User: The target is a START-like domain-containing protein from Porphyromonas.

Target sequence: MNAKGNGVGYQNEYVLNRASVRSIWNQLTTSKGLSEWFAPNVLIDSKSIRVEWDELGDHREGTITDIENEKLIKWIWNDDKKSYLSMEIVKTELTSTVSLLVDDHDIEMDAVTLEQLWERHIEELRHSLGIE

Starting minibinder: NPLADALEPIYIRAKAALRYATTLNAMNRRRIESDPDLSPEERAELERGAEENKAFAEAAYVFLEALERRIAELRRQ

Predicted complex (target, then binder):
């Protein structure tokens, strides 16, 4: 919960069993990949990301601030630089578990809505990866 | 303006819900267009879901435009 009234943060870790790090990374960092699960139309160009919701006529633009190959991508939203999305691939070698650590801070959302949306996002991501 | 302040959170939440609905509709349409191995039953379910999401999105869009306009009007008073 954001004690200062500037949106909310959502953090969770999702197990992505049977998906390779490379396939997950593709789905997080390419226009085609993100368009399969995150939003209807996503365009990544260099350090810029544009997300469009066609039927609403709505869009949002962000700037990628951190990228570590096959490990971490983070962007801030240009309309409010305090809002960001960070996604990290976490690999636990002892159990051979690969998971996605999500840290989403969004001034436009509340915590319950953000949790519900991420559960839906992860369902779509698992589907796009073929791992349901 | 206290009414505009009360309406803005509702607008934000409804907009987020609409973004999700449009995302699911796009996913359904892509599967219908790109998966040659869909059974007739699977295809029918995806098509029904896409049509329901489209109908919802069209209604929600009209509502959200009106709500946004009303909030802007209240804030100008």
């Amino acid at each position: 919960m954001n004690a200062k009234g500037n949106g909310v943060g959502y953090q969770n870790e999702y197990v992505l069993n049977r998906a390779s790090v490379r396939s997950i990374w593709n789905q997080l960092t390419t226009s085609k990949g993100l368009s399969e699960w995150f939003a209807p139309n996503v365009l990544i160009d260099s350090k810029s990301i544009r997300v469009e919701w066609d039927e609403l006529g709505d869009h949002r633009e962000g700037t990628i601030t951190d990228i570590e190959n096959e490990k971490l991508i983070k962007w801030i939203w240009n309309d409010d630089k305090k809002s960001y999305l960070s996604m990290e691939i976490v690999k636990t070698e002892l159990t051979s578990t690969v998971s996605l650590l999500v840290d989403d801070h969004d001034i436009e959302m509340d915590a319950v809505t953000l949790e519900q949306l991420w559960e839906r996002h992860i369902e779509e991501l698992r589907h796009s990866l073929g791992i349901e | 303006n206290p009414l505009a302040d009360a309406l803005e959170p509702i607008y934000i939440r409804a907009k987020a819900a609409l973004r999700y609905a449009t995302t699911l509709n796009a996913m359904n349409r892509r599967r219908i267009e790109s998966d040659p191995d869909l059974s007739p039953e699977e295809r029918a379910e995806l098509e029904r879901g896409a049509e329901e999401n489209k109908a919802f999105a069209e209604a929600a869009y009209v509502f959200l435009e009106a709500l946004e306009r009303r909030i802007a009007e209240l804030r100008r008073q």

What is the site like?

Expert: It is largely acidic. Target loops carry D54, D58, D106 and E108 alongside hydrophobic W53, L56 and M109, and a helix adds L117, R120 and E124. The binder meets them mainly with its first helix. Every structure and binding verdict here is predicted from a modelled interface rather than measured.

User: Binder A16, in that first helix, rests on target M109. How does A16G affect recognition?

Expert: Predicted recognition is essentially the same, so the start remains the incumbent, the best design so far. The binder shifts, and G16 forms a backbone hydrogen bond with target E108. Binder K15 gains a salt bridge to E108 while R31 loses target H127, perhaps an even trade.

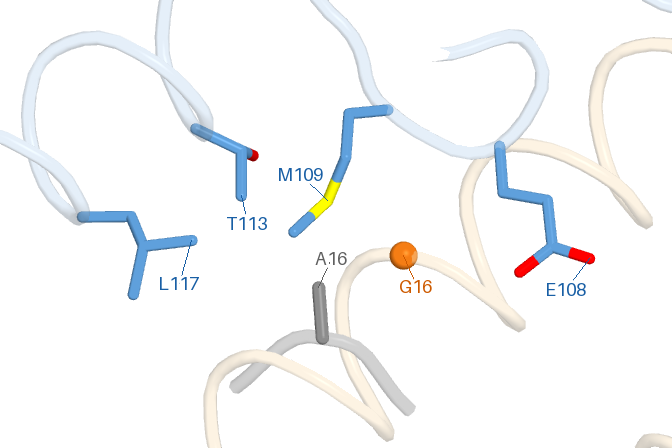
A16G is shown with the old side chain gray, the new residue orange, and target E108, M109, T113 and L117 blue. These views use one predicted model apiece and draw its polar contacts as dashes; the text counts only contacts that most of the models share.

User: Binder L18 lies against target L56. Does the L18R variant bind less well than the incumbent?

Expert: No, it is predicted to bind better and becomes the incumbent. R18 forms a salt bridge with target D54, suggesting that this acidic loop suits arginine better than leucine.

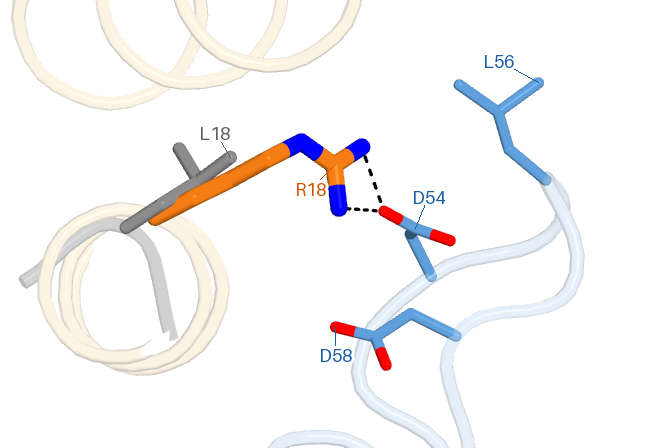
L18R is shown with target D54, L56 and D58.

User: Binder R19 contacts target W53 and pairs with D58, close to the target's positive R60. What verdict would you give R19F?

Expert: Unfavourable; predicted binding goes down. F19 settles on target M109 in a shifted pose, and the salt bridges from binder positions 18 and 19 disappear. Hydrophobic contact apparently cannot replace them.

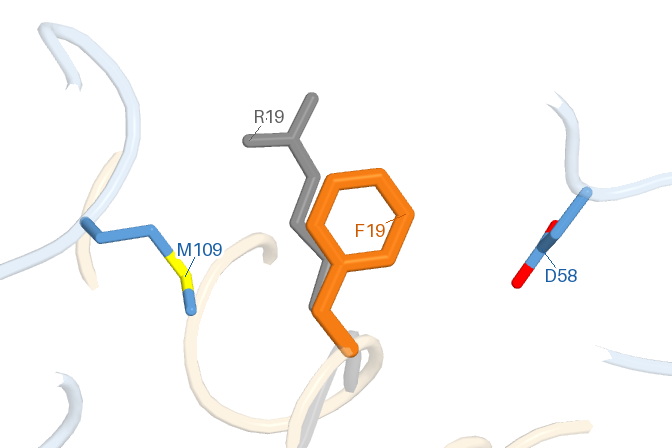
R19F is shown with target D58 and M109, the old binder superimposed on the new pose.

User: Binder R13 pairs with target D110 and hydrogen-bonds to T113. What's the verdict on R13P plus R19L, replacing the arginine beside target W53 and D58?

Expert: Unfavourable, with weaker predicted binding. No reliable pose emerges. Proline may disturb the helix, and both changes remove positive charge, but their effects cannot be separated.

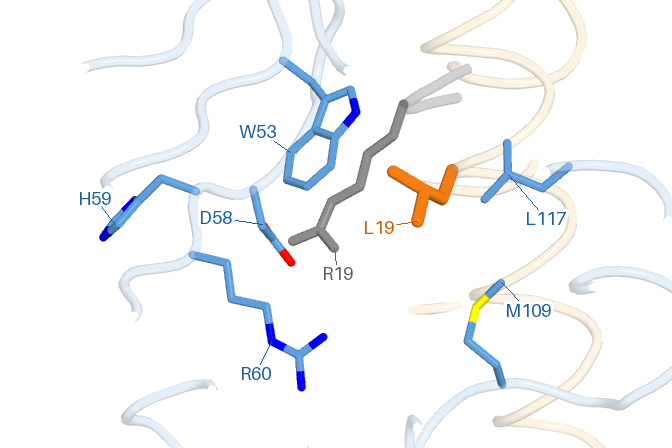
R19L is shown with target W53, D58, R60 and M109.

User: Could you help me understand how R19E, at that same contact with target W53 and D58, affects recognition?

Expert: Predicted recognition suffers greatly, and the binder's placement is uncertain. Glutamate might suit target R60, but repulsion from the surrounding acids probably dominates.

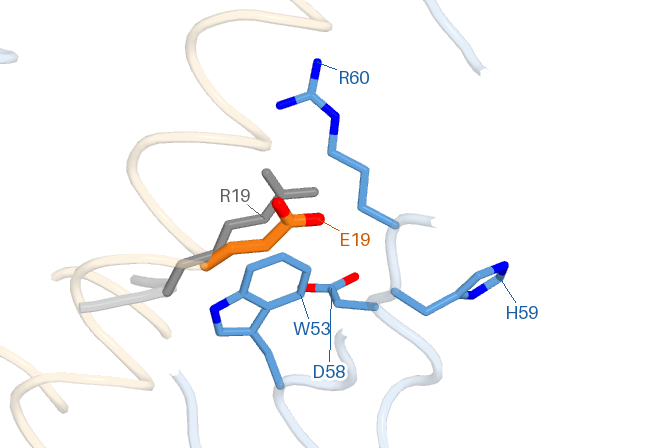
R19E is shown with target W53, D58, H59 and R60.

User: Binder T22 hydrogen-bonds to the backbone of target W53, a residue R19 also touches. Does R19P with T22S bind less well?

Expert: Yes, far less well in the prediction, with no dependable pose. Proline removes the charge and a helical hydrogen bond, making it a plausible cause, though T22S is not assessed alone.

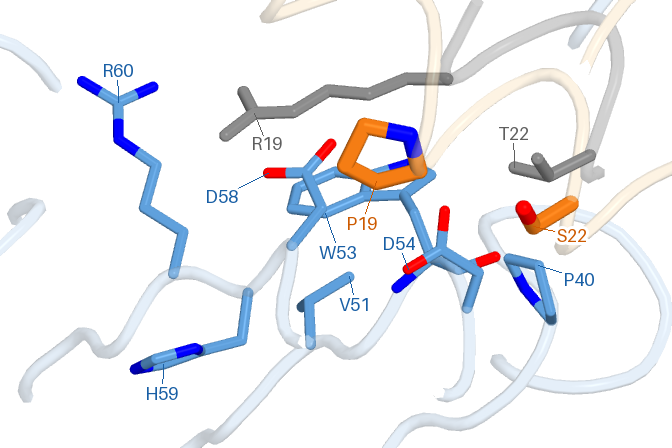
R19P and T22S are overlaid on the earlier pose, with target P40, W53, D54 and D58.

User: Binder I12 leans on target E108. What verdict would you give I12H?

Expert: Neutral; computed binding is flat, and I12 stays. Histidine keeps that contact and adds a hydrogen bond to E108, which may only repay the cost of displacing water.

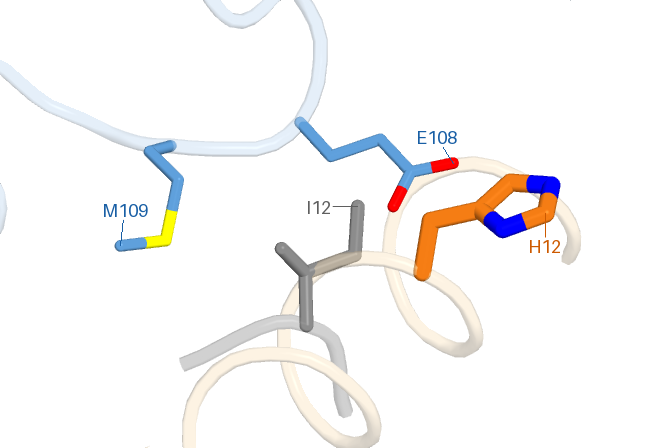
I12H is shown with target E108 and M109.

User: Binder A16 still touches target M109. What's the verdict on A16G with R18 present?

Expert: Favourable: predicted binding improves greatly, making this the incumbent. G16 only grazes target E108 and M109, but the pose shifts. Binder K15 pairs with E108, and R19 gives up target D58 for D106. Removing the methyl group may let the helix settle differently. Since the same change is neutral alongside L18, the benefit seems to depend on R18.

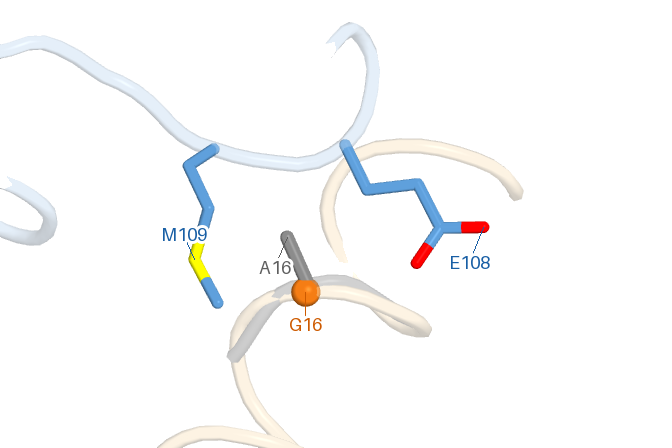
A16G is shown with target E108 and M109, the old binder superimposed on the new pose.

User: Binder R18 now touches target L56 and pairs with D58. How does R18F affect recognition?

Expert: Modelled recognition suffers greatly. F18 lies against both residues but cannot form a salt bridge. Binder K15 and R19 also lose their bridges to target E108 and D106 respectively, so the damage appears to spread.

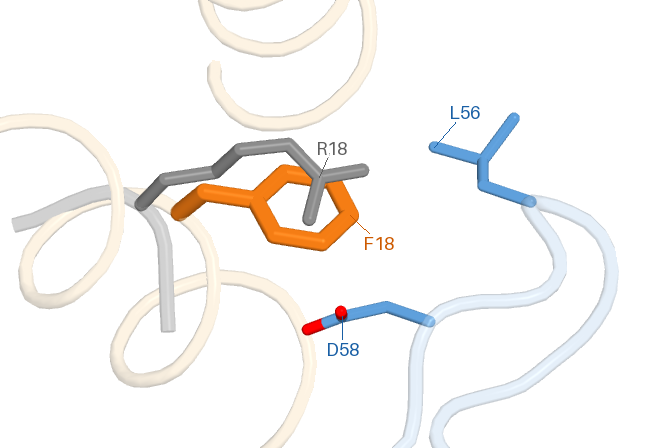
R18F is shown with target L56 and D58.

User: Binder R19 now lies against target W53 and M109 and pairs with D106 and E108. Does R19E bind less well than this incumbent?

Expert: Yes, it is predicted to bind far less well, again without a trustworthy pose. A negative side chain facing those acids is probably repelled.

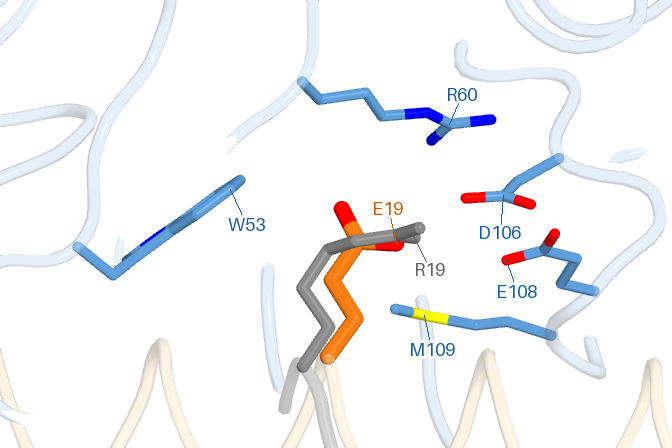
R19E is shown with target W53, R60, D106, E108 and M109.

User: Binder T22 now only brushes target W53 and D58, and binder S34 skims target H127. What verdict would you give T22N with S34T?

Expert: Favourable; predicted binding goes up, and both changes enter the incumbent. N22 nestles against target W53 and D54 and hydrogen-bonds to D54 and D58. Binder Y61 also gains a hydrogen bond to D54, while T34 makes no lasting contact. The asparagine amide looks the likelier contributor, but neither change is isolated.

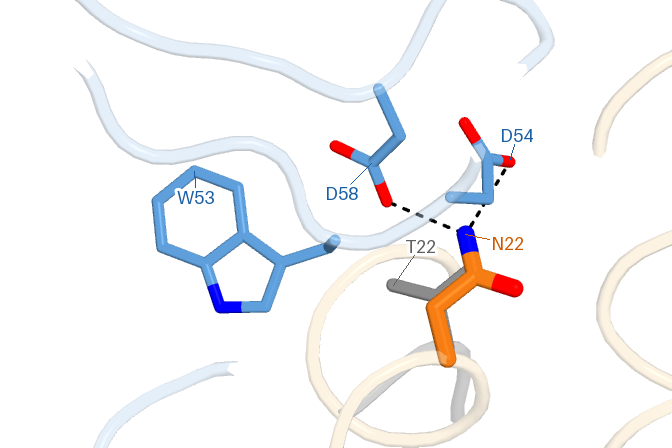
T22N is shown with target W53, D54 and D58.

User: Binder R19 still reaches target W53, M109, D106 and E108. What's the verdict on R19I?

Expert: Unfavourable, with far weaker predicted binding and no well-defined pose. Short, branched isoleucine presumably lacks the reach and charge these acids call for.

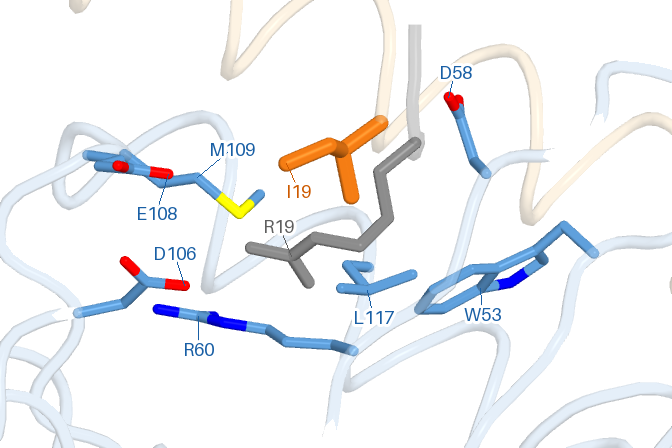
R19I is shown with target W53, D106, E108 and M109.

User: Binder R30, late in the first helix, touches target E36 and hydrogen-bonds to its backbone. What does R30H do to recognition?

Expert: Predicted recognition looks essentially the same, so R30 stays. Histidine scarcely reaches E36, suggesting that the hydrogen bond contributes little.

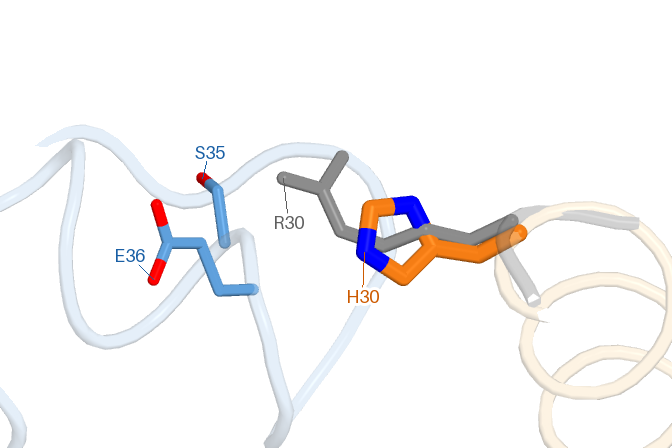
R30H is shown with target S35 and E36.

User: Binder Y61, on the second helix, touches target D54 and L56, hydrogen-bonding to D54 and the backbone of G57 and D58. Does Y61H bind less well?

Expert: No, about as well in the prediction, and the incumbent stands. H61 rests on target L56 and hydrogen-bonds to its backbone, so a smaller polar ring seems able to serve this loop too.

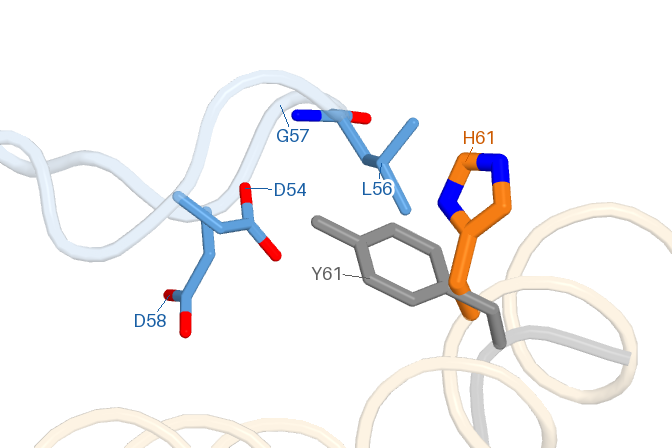
Y61H is shown with target D54, L56, G57 and D58.

User: Binder T23 hydrogen-bonds to target W53 and touches L117, while binder R30 meets target E36. What verdict would you give T23L with R30Y?

Expert: Unfavourable; expected binding goes down. L23 contacts target A39, W53, L117 and H121, and Y30 rests on E36, but both positions lose their hydrogen bonds. Binder Y20 and L24 also lose packing against target Q116 and R120. Added bulk may unsettle the helix, though neither change can be blamed alone.

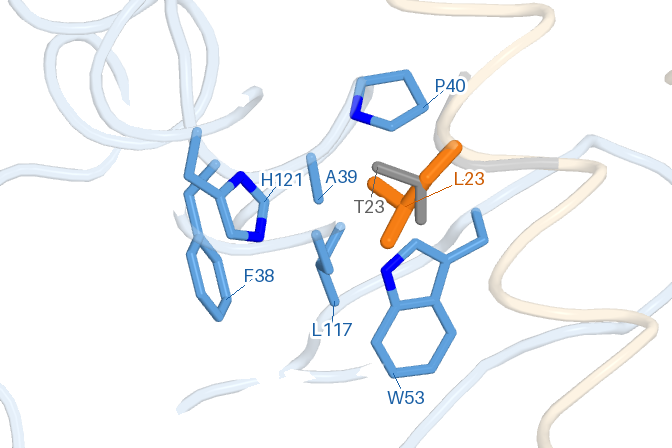
T23L is shown with target A39, W53, L117 and H121.

User: Binder I12 touches target I107 and E108, and R19 pairs with target D106 and E108. What's the verdict on I12F with R19F?

Expert: Unfavourable, with much weaker computed binding. F12 keeps target E108 and F19 keeps W53, but the arginine's salt bridges vanish. That fits the other losses at position 19, although I12F may contribute.

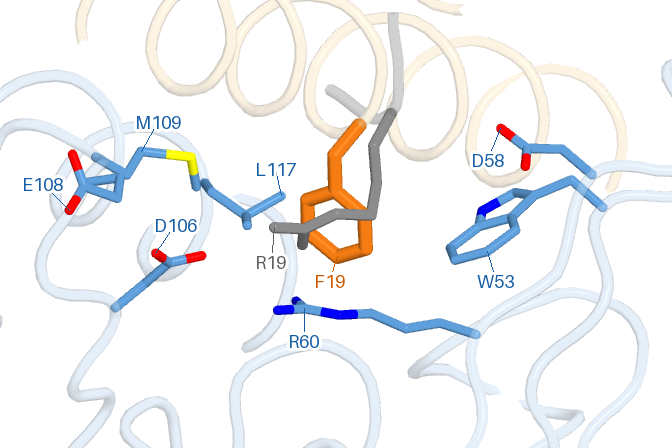
R19F is shown with target W53, D106, E108 and M109.

User: Binder L24 lies against target R120. Could you explain the effect of L24S on recognition?

Expert: Recognition is predicted to suffer. Serine hydrogen-bonds to R120, but binder I12 and K15 lose packing on target E108. Leucine's broader contact with the arginine probably seats the helix better.

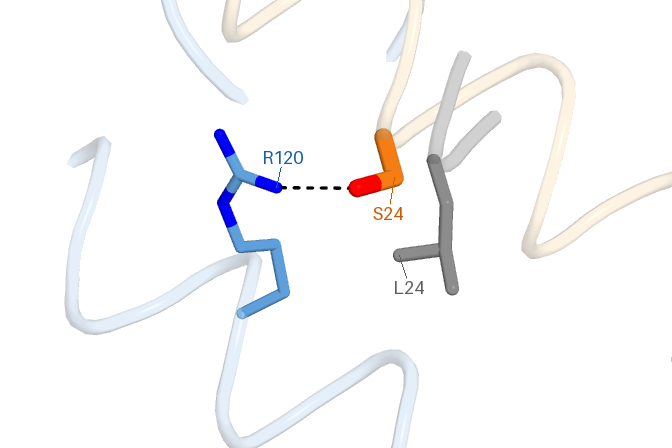
L24S is shown with target R120.

User: Binder D35, in the loop after the first helix, touches target H127. Does D35N bind less well?

Expert: No, it is expected to bind about as well, and D35 stays. Asparagine makes only glancing contact with H127, so the charge at this edge seems unimportant.

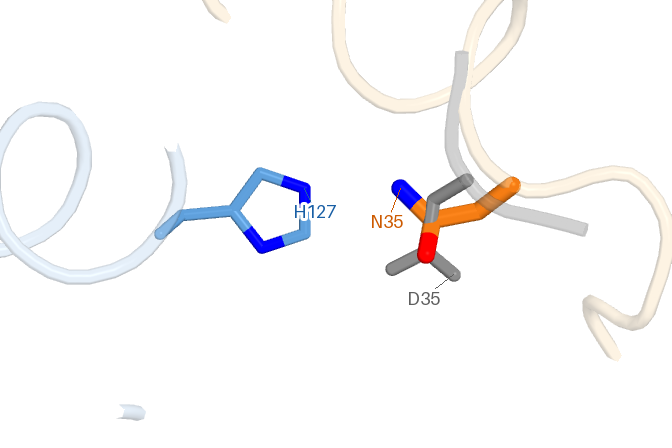
D35N is shown with target H127.

User: Binder R18 lies against target D58 and forms a salt bridge with it. How does R18K affect recognition?

Expert: Predicted recognition suffers. Lysine hardly meets D58, and binder N22 and Y61 lose contacts with target D54. Charge alone appears insufficient; arginine's longer reach and broad guanidinium group probably matter.

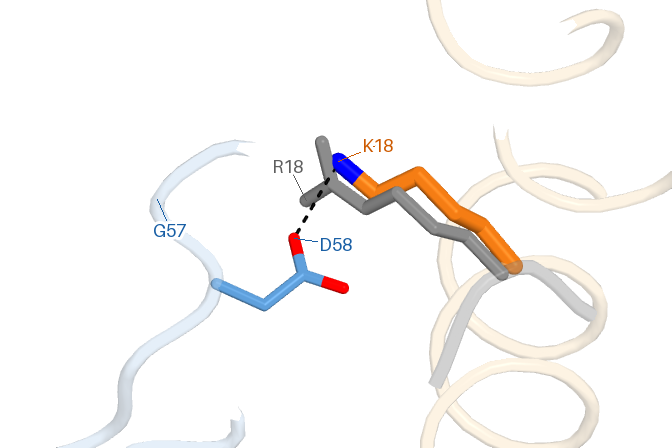
R18K is shown with target G57 and D58.

User: Which design ranks best overall?

Expert: The incumbent carrying A16G, L18R, T22N and S34T. It is predicted to bind far better than the start, with a confidently modelled interface.

Its sequence: NPLADALEPIYIRAKGARRYANTLNAMNRRRIETDPDLSPEERAELERGAEENKAFAEAAYVFLEALERRIAELRRQ

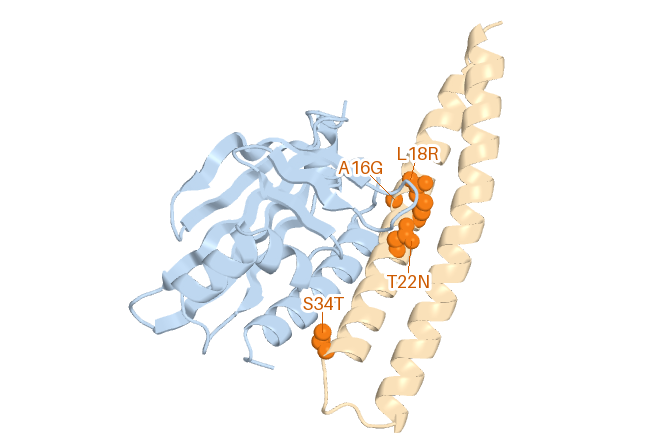
The whole complex shows the target pale blue and the binder pale orange, with side chains that differ from the start as orange spheres.

User: What does this target want from a binder?

Expert: The predictions favour a helix presenting arginines to the acidic loops. Binder R18 pairs with target D58, while R19 lies against W53 and M109 and reaches D106 and E108, supported by binder K15. Every variant replacing R19 ranks lower, and neither lysine nor phenylalanine matches R18.

They also favour glycine at binder position 16 when R18 is present, and hydrophobic leucine at 24 against target R120. Compact hydrogen-bonding residues, binder N22 and T23, appear to suit the area around target W53, though that evidence comes from paired changes. Binder positions 12, 30 and 61 tolerate histidine, and 35 tolerates asparagine, without predicted gain.

The predictions argue against an acid at 19, hydrophobic replacements at 18 or 19, serine at 24 and, less certainly, proline within the helix or the bulky L23 and Y30 pair. They favour changes that preserve the surrounding contacts, since a new hydrogen bond alone does not ensure better predicted binding.